# A nanobody on the strands of a Burkholderia glyoxalase-family protein

The starting design is a 119-residue nanobody (VHH) that lies across the strands of its target, a glyoxalase/bleomycin resistance protein/dioxygenase from Burkholderia. Nothing here is measured: every structure and outcome is a prediction.

Target sequence: MTETTPTMKLNHLSFPSADTLATARFFERYLGFTIAGSWDKSWILKRPGFDVVIDHVGDGVPAWPTNFHVGFELPSLDAVHALFARFKEEGVAMETDVFNNGRGSRFFCRAPGGVMFELNTRADAAPEYQGTFDD

Starting binder: QVKLQESGGGLVQPGGSLRLSCASSVPISRFNSLGWYRQAPGKQRELVAGIFNKEIILYADSVKGRFTISRDDAKNTVFLQMNSLTTEDTAVYYCNAFKKVGGDLLEYWGQGTQVTVSS

Backbone model:
Amino acid sequence: MTETTPTMKLNHLSFPSADTLATARFFERYLGFTIAGSWDKSWILKRPGFDVVIDHVGDGVPAWPTNFHVGFELPSLDAVHALFARFKEEGVAMETDVFNNGRGSRFFCRAPGGVMFELNTRADAAPEYQGTFDD
Amino acid sequence: QVKLQESGGGLVQPGGSLRLSCASSVPISRFNSLGWYRQAPGKQRELVAGIFNKEIILYADSVKGRFTISRDDAKNTVFLQMNSLTTEDTAVYYCNAFKKVGGDLLEYWGQGTQVTVSS
């Protein structure tokens, strides 16, 4: 009997937020999602092929594992710098400056509600990292 | 079976107004959210206006102050009043209803109605 990995698609992510509406609006404004529905102060957002659910967790602040984050790839170095400048100007909570340690330029920030994001590009990655995330 | 049917689309000049209606075959009070979405050729479908969690009203920034979503539960109908239309508002407009049932998220869509803003 030959074991094979079944065909599957990563189709959603669900995570908590201290301020679910503010998180949902951040995803809509900056990350290419459309707000699709809400129930019990939770929200579902959609983009082609991938959903995000923002869970209401009552009055508490979510406890995040160290370095938990979601990454978004941008098509170019200019796009990374433009988004970084826009986020700074608009008061997004920035975790880092733009940096490149060989893996391509990136920065980290937090959405309202506490979730951390990485915005990156491979456009200026060292050759050994150009294939990162390729099929 | 839930059916949603849009009406009120058409051709209008810039600066004009239209009112879209979405009739539901079931009471709209059964839905967690009701909304209007639009899709222009070659673009992603986007939220125009919605009534979320029965009471939170959101508008796309591009339509805020010009469009008004409303509902009439007695008539099982959701409306979109569109004023001060521009060519950028040209799209197919879709009515949407959303319901959470247990762990399931159920969406219902109308067929869409074309809005064309042209001089």

Numbering is sequential along each chain and follows no antibody scheme.

The binder's Ser33 (CDR1), Tyr37 (framework) and Asn53 (CDR2) hydrogen-bond to the target's backbone between Ile35 and Asp40. Phe52, Ile56 and Leu58 of CDR2 gather around target Trp43, while Phe98, Lys100 and Leu105 of CDR3 meet target Trp39. Salt bridges join binder Asp61 to target Arg29 and binder Glu107 to target Lys46.

Every substitution is in the binder, and each mutant is compared with the parent sequence, meaning the best design so far.

## CDR2 and the central phenylalanines

Q: Is predicted binding to the target preserved, improved, or reduced following F52Y+L58I?

A: Reduced. In the parent sequence, Phe52 rests against target Ile35, Gly37, Ser38 and Trp43, and binder Leu58 touches target Leu21 and Trp43. The mutant cannot be placed reliably on the target. An added hydroxyl or a branch nearer the backbone could disturb this packing, but the two effects cannot be separated.

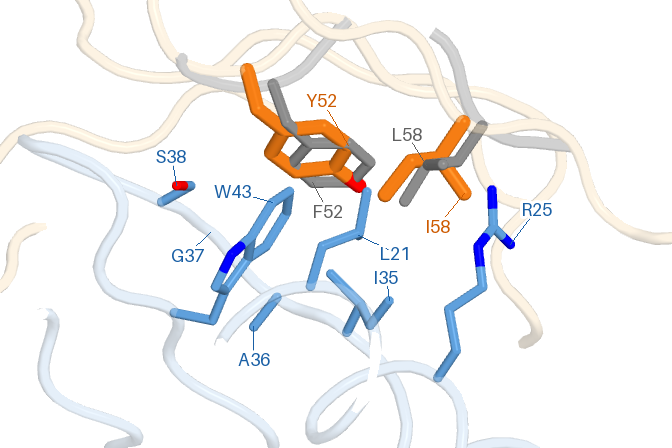
F52Y+L58I beside target Leu21, Arg25, Ile35 to Ser38 and Trp43, with old side chains gray, new ones orange and target residues blue. These views use one predicted model apiece and draw its polar contacts as dashes; only those that persist from model to model count as bonds in the text.

Q: How does predicted affinity change with Y59K?

A: It falls. Tyr59 of CDR2 only grazes target Arg25, and the lysine mutant has no dependable binding position. A positive charge near that arginine might be unwelcome, but so faint a contact does not explain the loss.

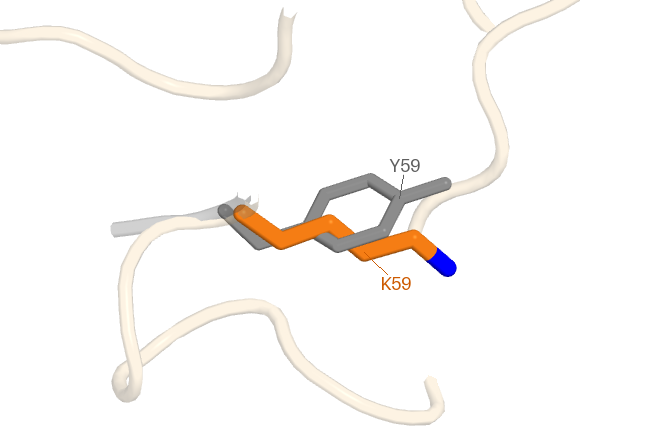
Y59K, with no target residue near enough to be drawn.

Q: Quickly, does I56F+F98Y make the nanobody bind better?

A: No, it is predicted to bind worse. Binder Ile56 leans on target Trp43, and binder Phe98 on target Gly37, Trp39 and Ile44. With both enlarged, the arrangement of the complex becomes uncertain. Crowding at either site is plausible.

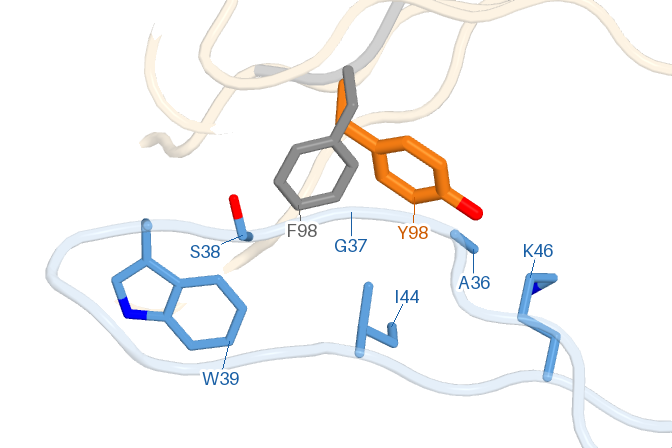
F98Y beside target Ala36 to Trp39, Ile44 and Lys46.

Q: Would you expect F98V to help this binder engage the target?

A: No, it is expected to hinder engagement. No convincing complex emerges. Valine is hydrophobic, but it is probably too short to span target Gly37, Trp39 and Ile44 as the phenyl ring does.

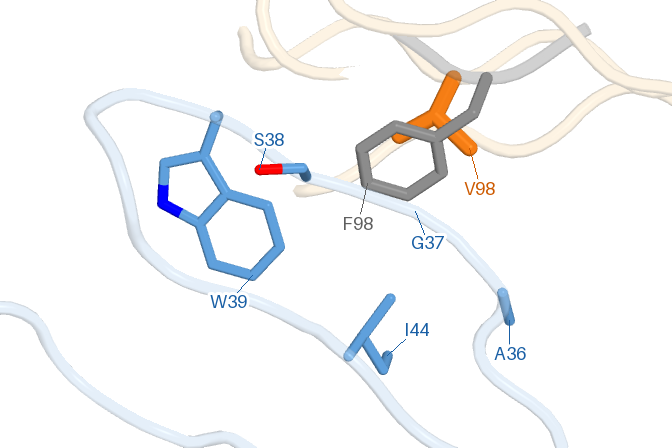
F98V beside target Ala36 to Trp39 and Ile44.

Q: Would F52L be a step backward for this binder?

A: Yes, predicted binding worsens greatly, and the starting design remains the parent sequence. The mutant's placement is unresolved. Target Gly37 has no side chain, so a flat ring can lie close to the strand while reaching target Ile35 and Trp43. Branched leucine probably fits that surface poorly.

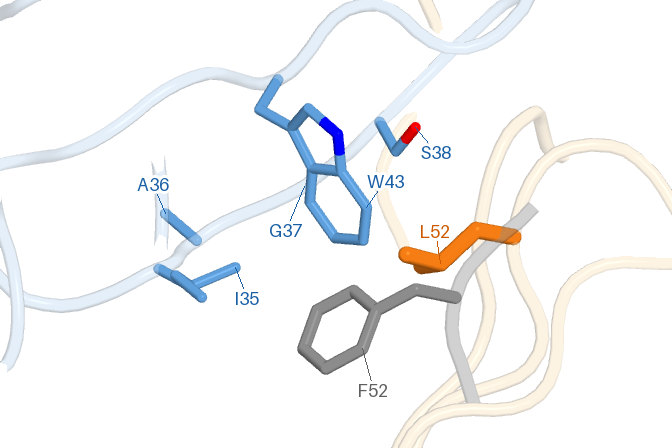
F52L beside target Ile35 to Ser38 and Trp43.

## Target Trp39 and the CDR3 loop

Q: Does the N53E+L105F mutant show enhanced predicted affinity over the parent sequence?

A: Yes, enhanced, and both substitutions are carried forward. Like the asparagine, binder Glu53 touches target Trp39 and hydrogen-bonds to the Asp40 backbone. It adds packing against target Ser38 and a bond to the target's Lys41 backbone, although it sits near the like charge of Asp40. Binder Phe105 keeps leucine's contact with target Trp39 and also reaches target Ile44. Either the added hydrogen bonding or the broader hydrophobic cover could account for the gain.

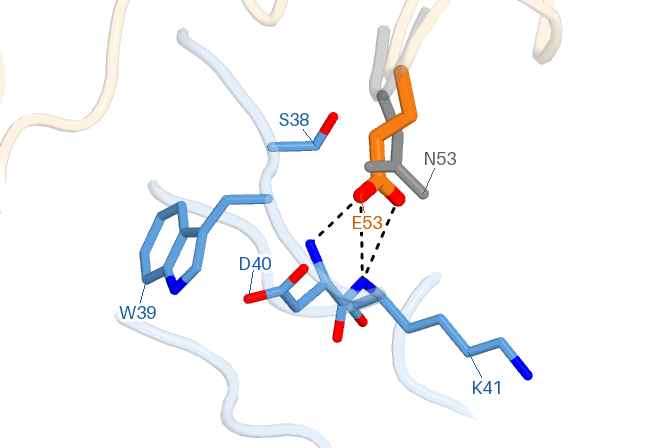
N53E beside target Ser38, Trp39, Asp40 and Lys41.

Q: Does F105N preserve, improve, or reduce modelled binding?

A: It reduces it. The binder's Phe105 covers target Trp39 and Ile44, whereas asparagine merely brushes Ile44. This suggests that the patch favors a large nonpolar partner, though it does not tell us which substitution drives the preceding gain.

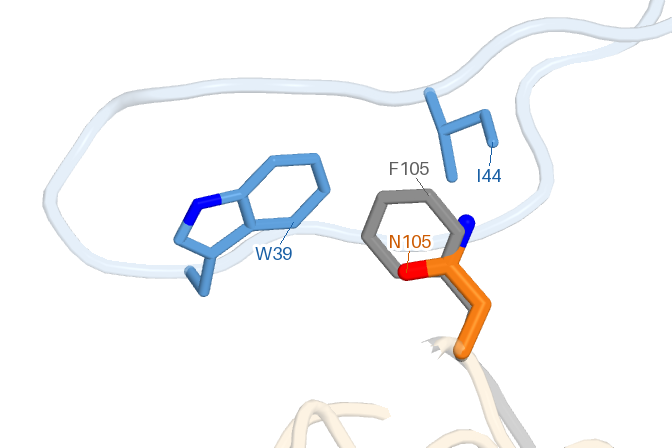
F105N beside target Trp39 and Ile44.

Q: What happens to predicted affinity with G103R?

A: It rises, and Arg103 joins the parent sequence. Neither glycine nor arginine at this CDR3 position makes a lasting contact with the target, so the contacts offer no explanation. An effect on loop shape or overall charge is only a guess.

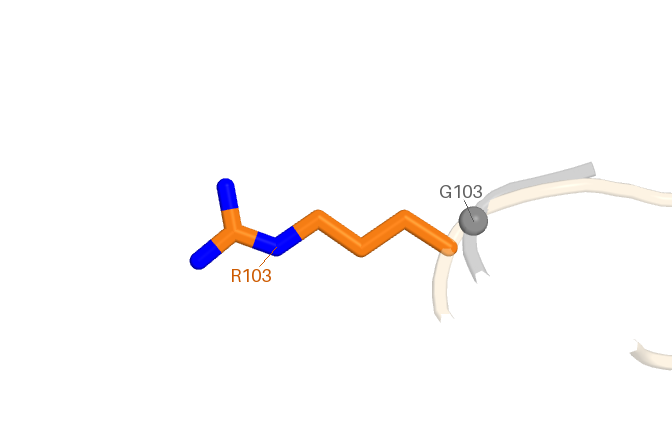
G103R, with no target residue close enough to appear.

Q: Does K100W+F105V make the nanobody bind the target better?

A: No, it is predicted to bind far worse. Binder Lys100 and Phe105 both lie against target Trp39, and replacing them leaves no trustworthy model of the complex. Tryptophan may crowd the site, valine may fall short of target Ile44, or both may contribute.

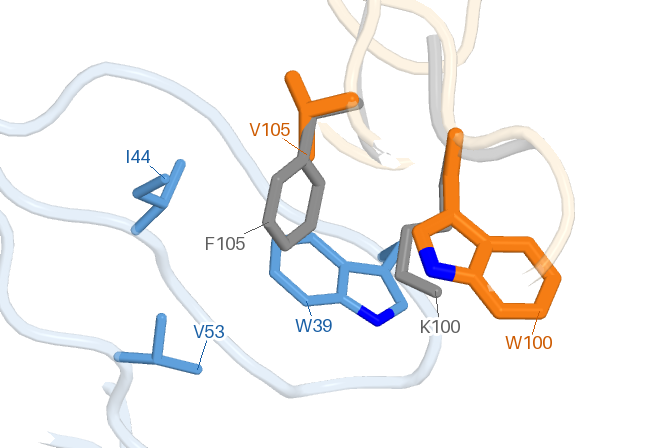
K100W+F105V beside target Trp39, Ile44 and Val53.

## Around target Trp43 and Ser38

Q: Would you expect I56E+L58V to help the binder engage?

A: No, it is predicted to hinder engagement severely. In the parent sequence, Ile56 and Leu58 share target Trp43, and Leu58 also meets target Leu21 and Arg25. The mutant has no well-defined position. Introducing a charge and shortening a neighbor probably undermines this hydrophobic cluster, though neither substitution can be blamed alone.

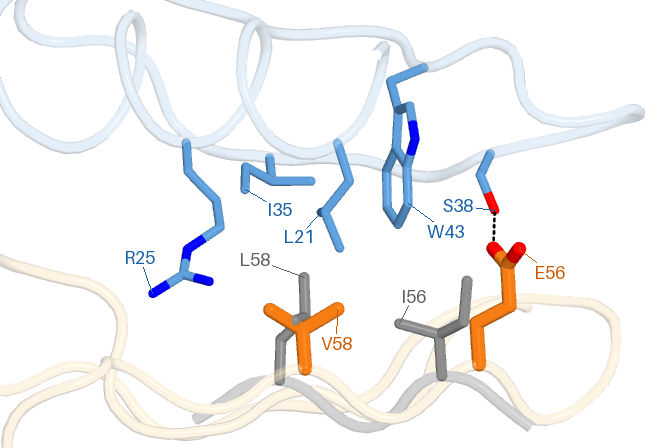
I56E+L58V beside target Leu21, Arg25, Ile35, Ser38 and Trp43.

Q: Would F52L be a step backward now that the parent sequence carries N53E+G103R+L105F?

A: Yes, computed binding again worsens greatly. Binder Phe52 still covers target Ile35, Gly37, Ser38 and Trp43, and leucine again leaves the complex uncertain. Gains elsewhere apparently cannot make up for the ring.

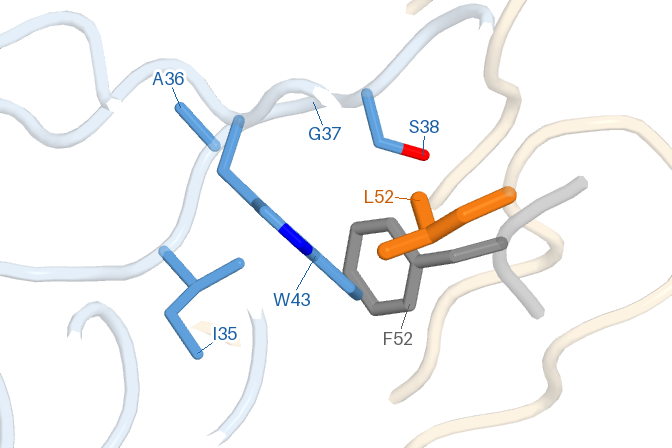
F52L beside target Ile35, Ala36, Gly37, Ser38 and Trp43.

Q: Does the S33Y mutant show enhanced predicted affinity over the parent sequence?

A: No, greatly diminished. Binder Ser33 here hydrogen-bonds to both the backbone and the side chain of target Ser38. The mutant cannot be positioned with confidence. Tyrosine also has a hydroxyl, but probably holds it much too far out to make these bonds.

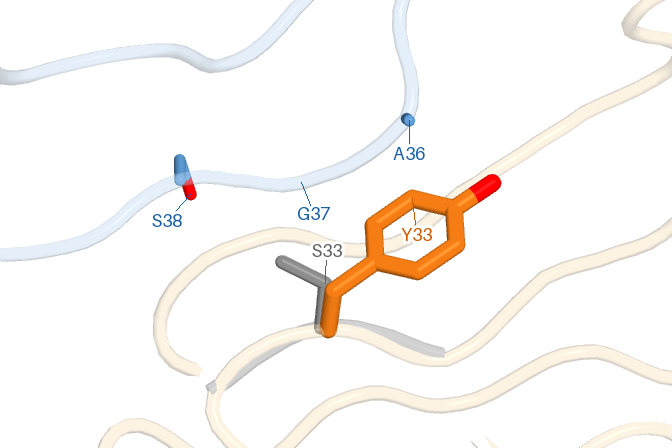
S33Y, laid onto the pose of the parent sequence, beside target Ala36, Gly37 and Ser38.

## The flanks of the two tryptophans

Q: Is predicted binding preserved, improved, or reduced following K100S?

A: Reduced, and by a lot. Both lysine and serine touch target Trp39, so the contacts do not account for so large a loss. Lysine's long hydrocarbon stem may cover the ring better, or its positive charge may interact favorably with the aromatic face.

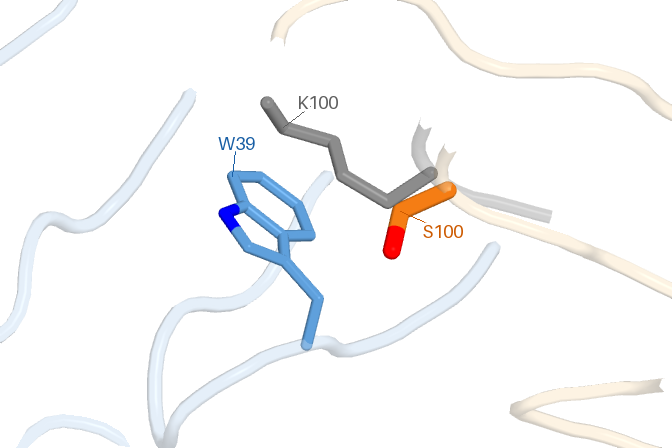
K100S beside target Trp39.

Q: How does predicted affinity respond to L58V alone?

A: It falls. Binder Leu58 reaches target Leu21, Arg25 and Trp43, while valine retains only Arg25. Binder Ser33 also loses its bond to the side chain of target Ser38. Leucine's length seems necessary to bridge the target's helix and strand, which fits the losses in both double mutants that alter it.

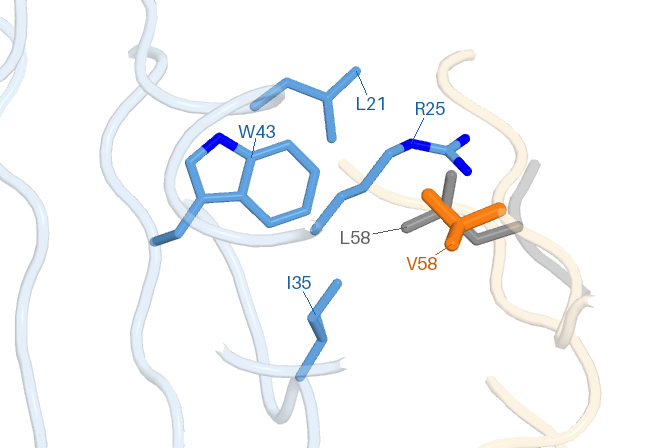
L58V beside target Leu21, Arg25, Ile35 and Trp43.

## Along target Ala36 to Ser38

Q: Quickly, does E107F make the nanobody bind better?

A: Yes, predicted binding goes up, and the substitution is kept. Glu107 of CDR3 gives up its salt bridge with target Lys46, and phenylalanine settles against target Ala36, Ile44 and Lys46 itself. Binder Phe98 also gains contact with target Ser38. A surface salt bridge competes with water and often contributes little, so burying nonpolar surface may be worth more here.

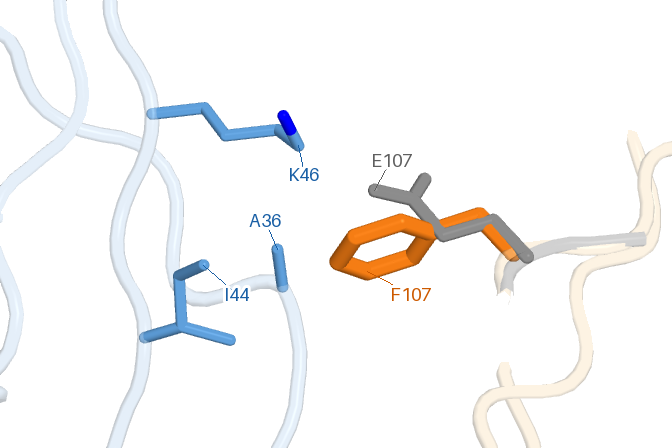
E107F beside target Ala36, Ile44 and Lys46.

Q: With Phe107 in the binder, would you expect S33Y to help?

A: No, it is expected to hinder engagement severely. Tyrosine rests on target Gly37, and the bond to the target's Ser38 backbone disappears. The binder also loses contacts from Glu53, Ile56 and Leu58 to target Ser38, Trp43 and Leu21, respectively. The bulky ring appears to wedge CDR2 away.

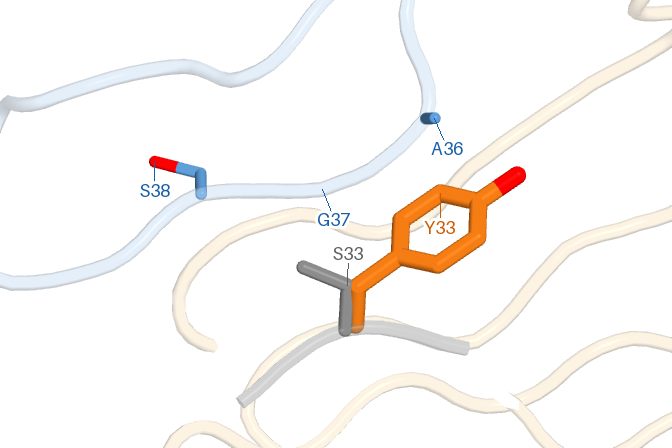
S33Y beside target Ala36, Gly37 and Ser38.

Q: Would S33I be a step backward for this binder?

A: Yes, predicted binding worsens sharply. Isoleucine touches target Gly37 and Ser38, but its side chain cannot hydrogen-bond. Binder Phe52 loses those same two target residues, and binder Ile56 leaves target Trp43. As with tyrosine, extra bulk seems to cost both a bond and the neighboring packing.

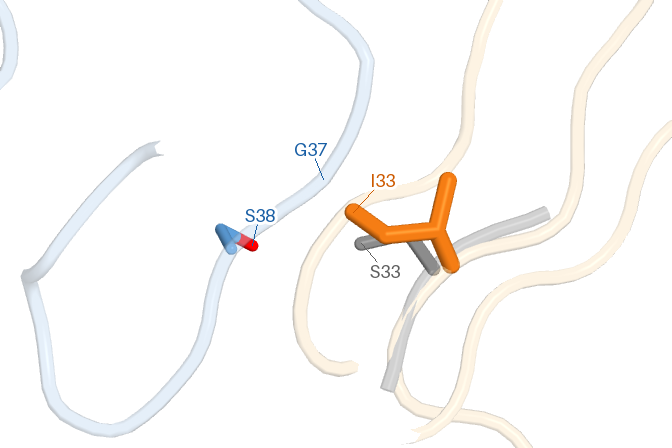
S33I beside target Gly37 and Ser38.

## The whole interface

The best design carries N53E+G103R+L105F+E107F. Its predicted binding is far better than that of the starting design, and its interface is modelled with confidence.

Final binder: QVKLQESGGGLVQPGGSLRLSCASSVPISRFNSLGWYRQAPGKQRELVAGIFEKEIILYADSVKGRFTISRDDAKNTVFLQMNSLTTEDTAVYYCNAFKKVGRDFLFYWGQGTQVTVSS

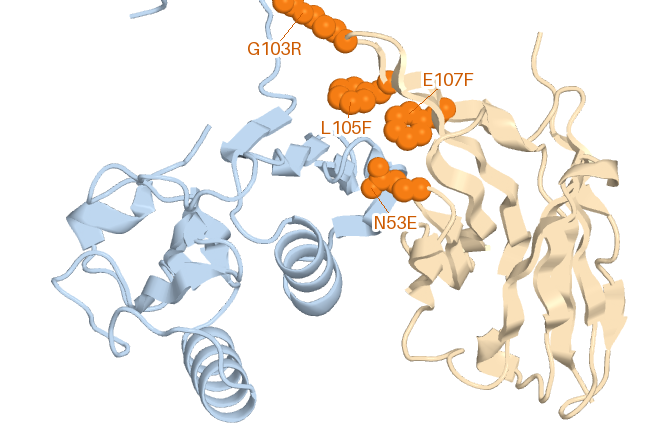
The final complex, with the target pale blue, the binder pale orange and the side chains that differ from the start as orange spheres.

What does this target want from a binder? Along its strand at Gly37 and Ser38, the predictions favor a close fit: a small hydrogen-bonding serine at binder position 33 and flat phenyl rings at 52 and 98. Around target Trp43, they favor the binder's aliphatic Ile56 and Leu58, although position 56 is never changed alone.

On the CDR3 side, they favor Lys100 against target Trp39 and broad hydrophobic cover nearby. In the final model, binder Phe105 lies over target Trp39, Ile44 and Val53, and binder Phe107 over target Ala36, Ile44 and Lys46. Binder Glu53 bonds to the target's loop backbone, but its separate contribution is unknown, and binder Arg103 is favored for no evident reason.

The predictions argue against bulk at binder position 33, against smaller side chains at 52, 58, 98, 100 or 105, and against lysine in place of Tyr59.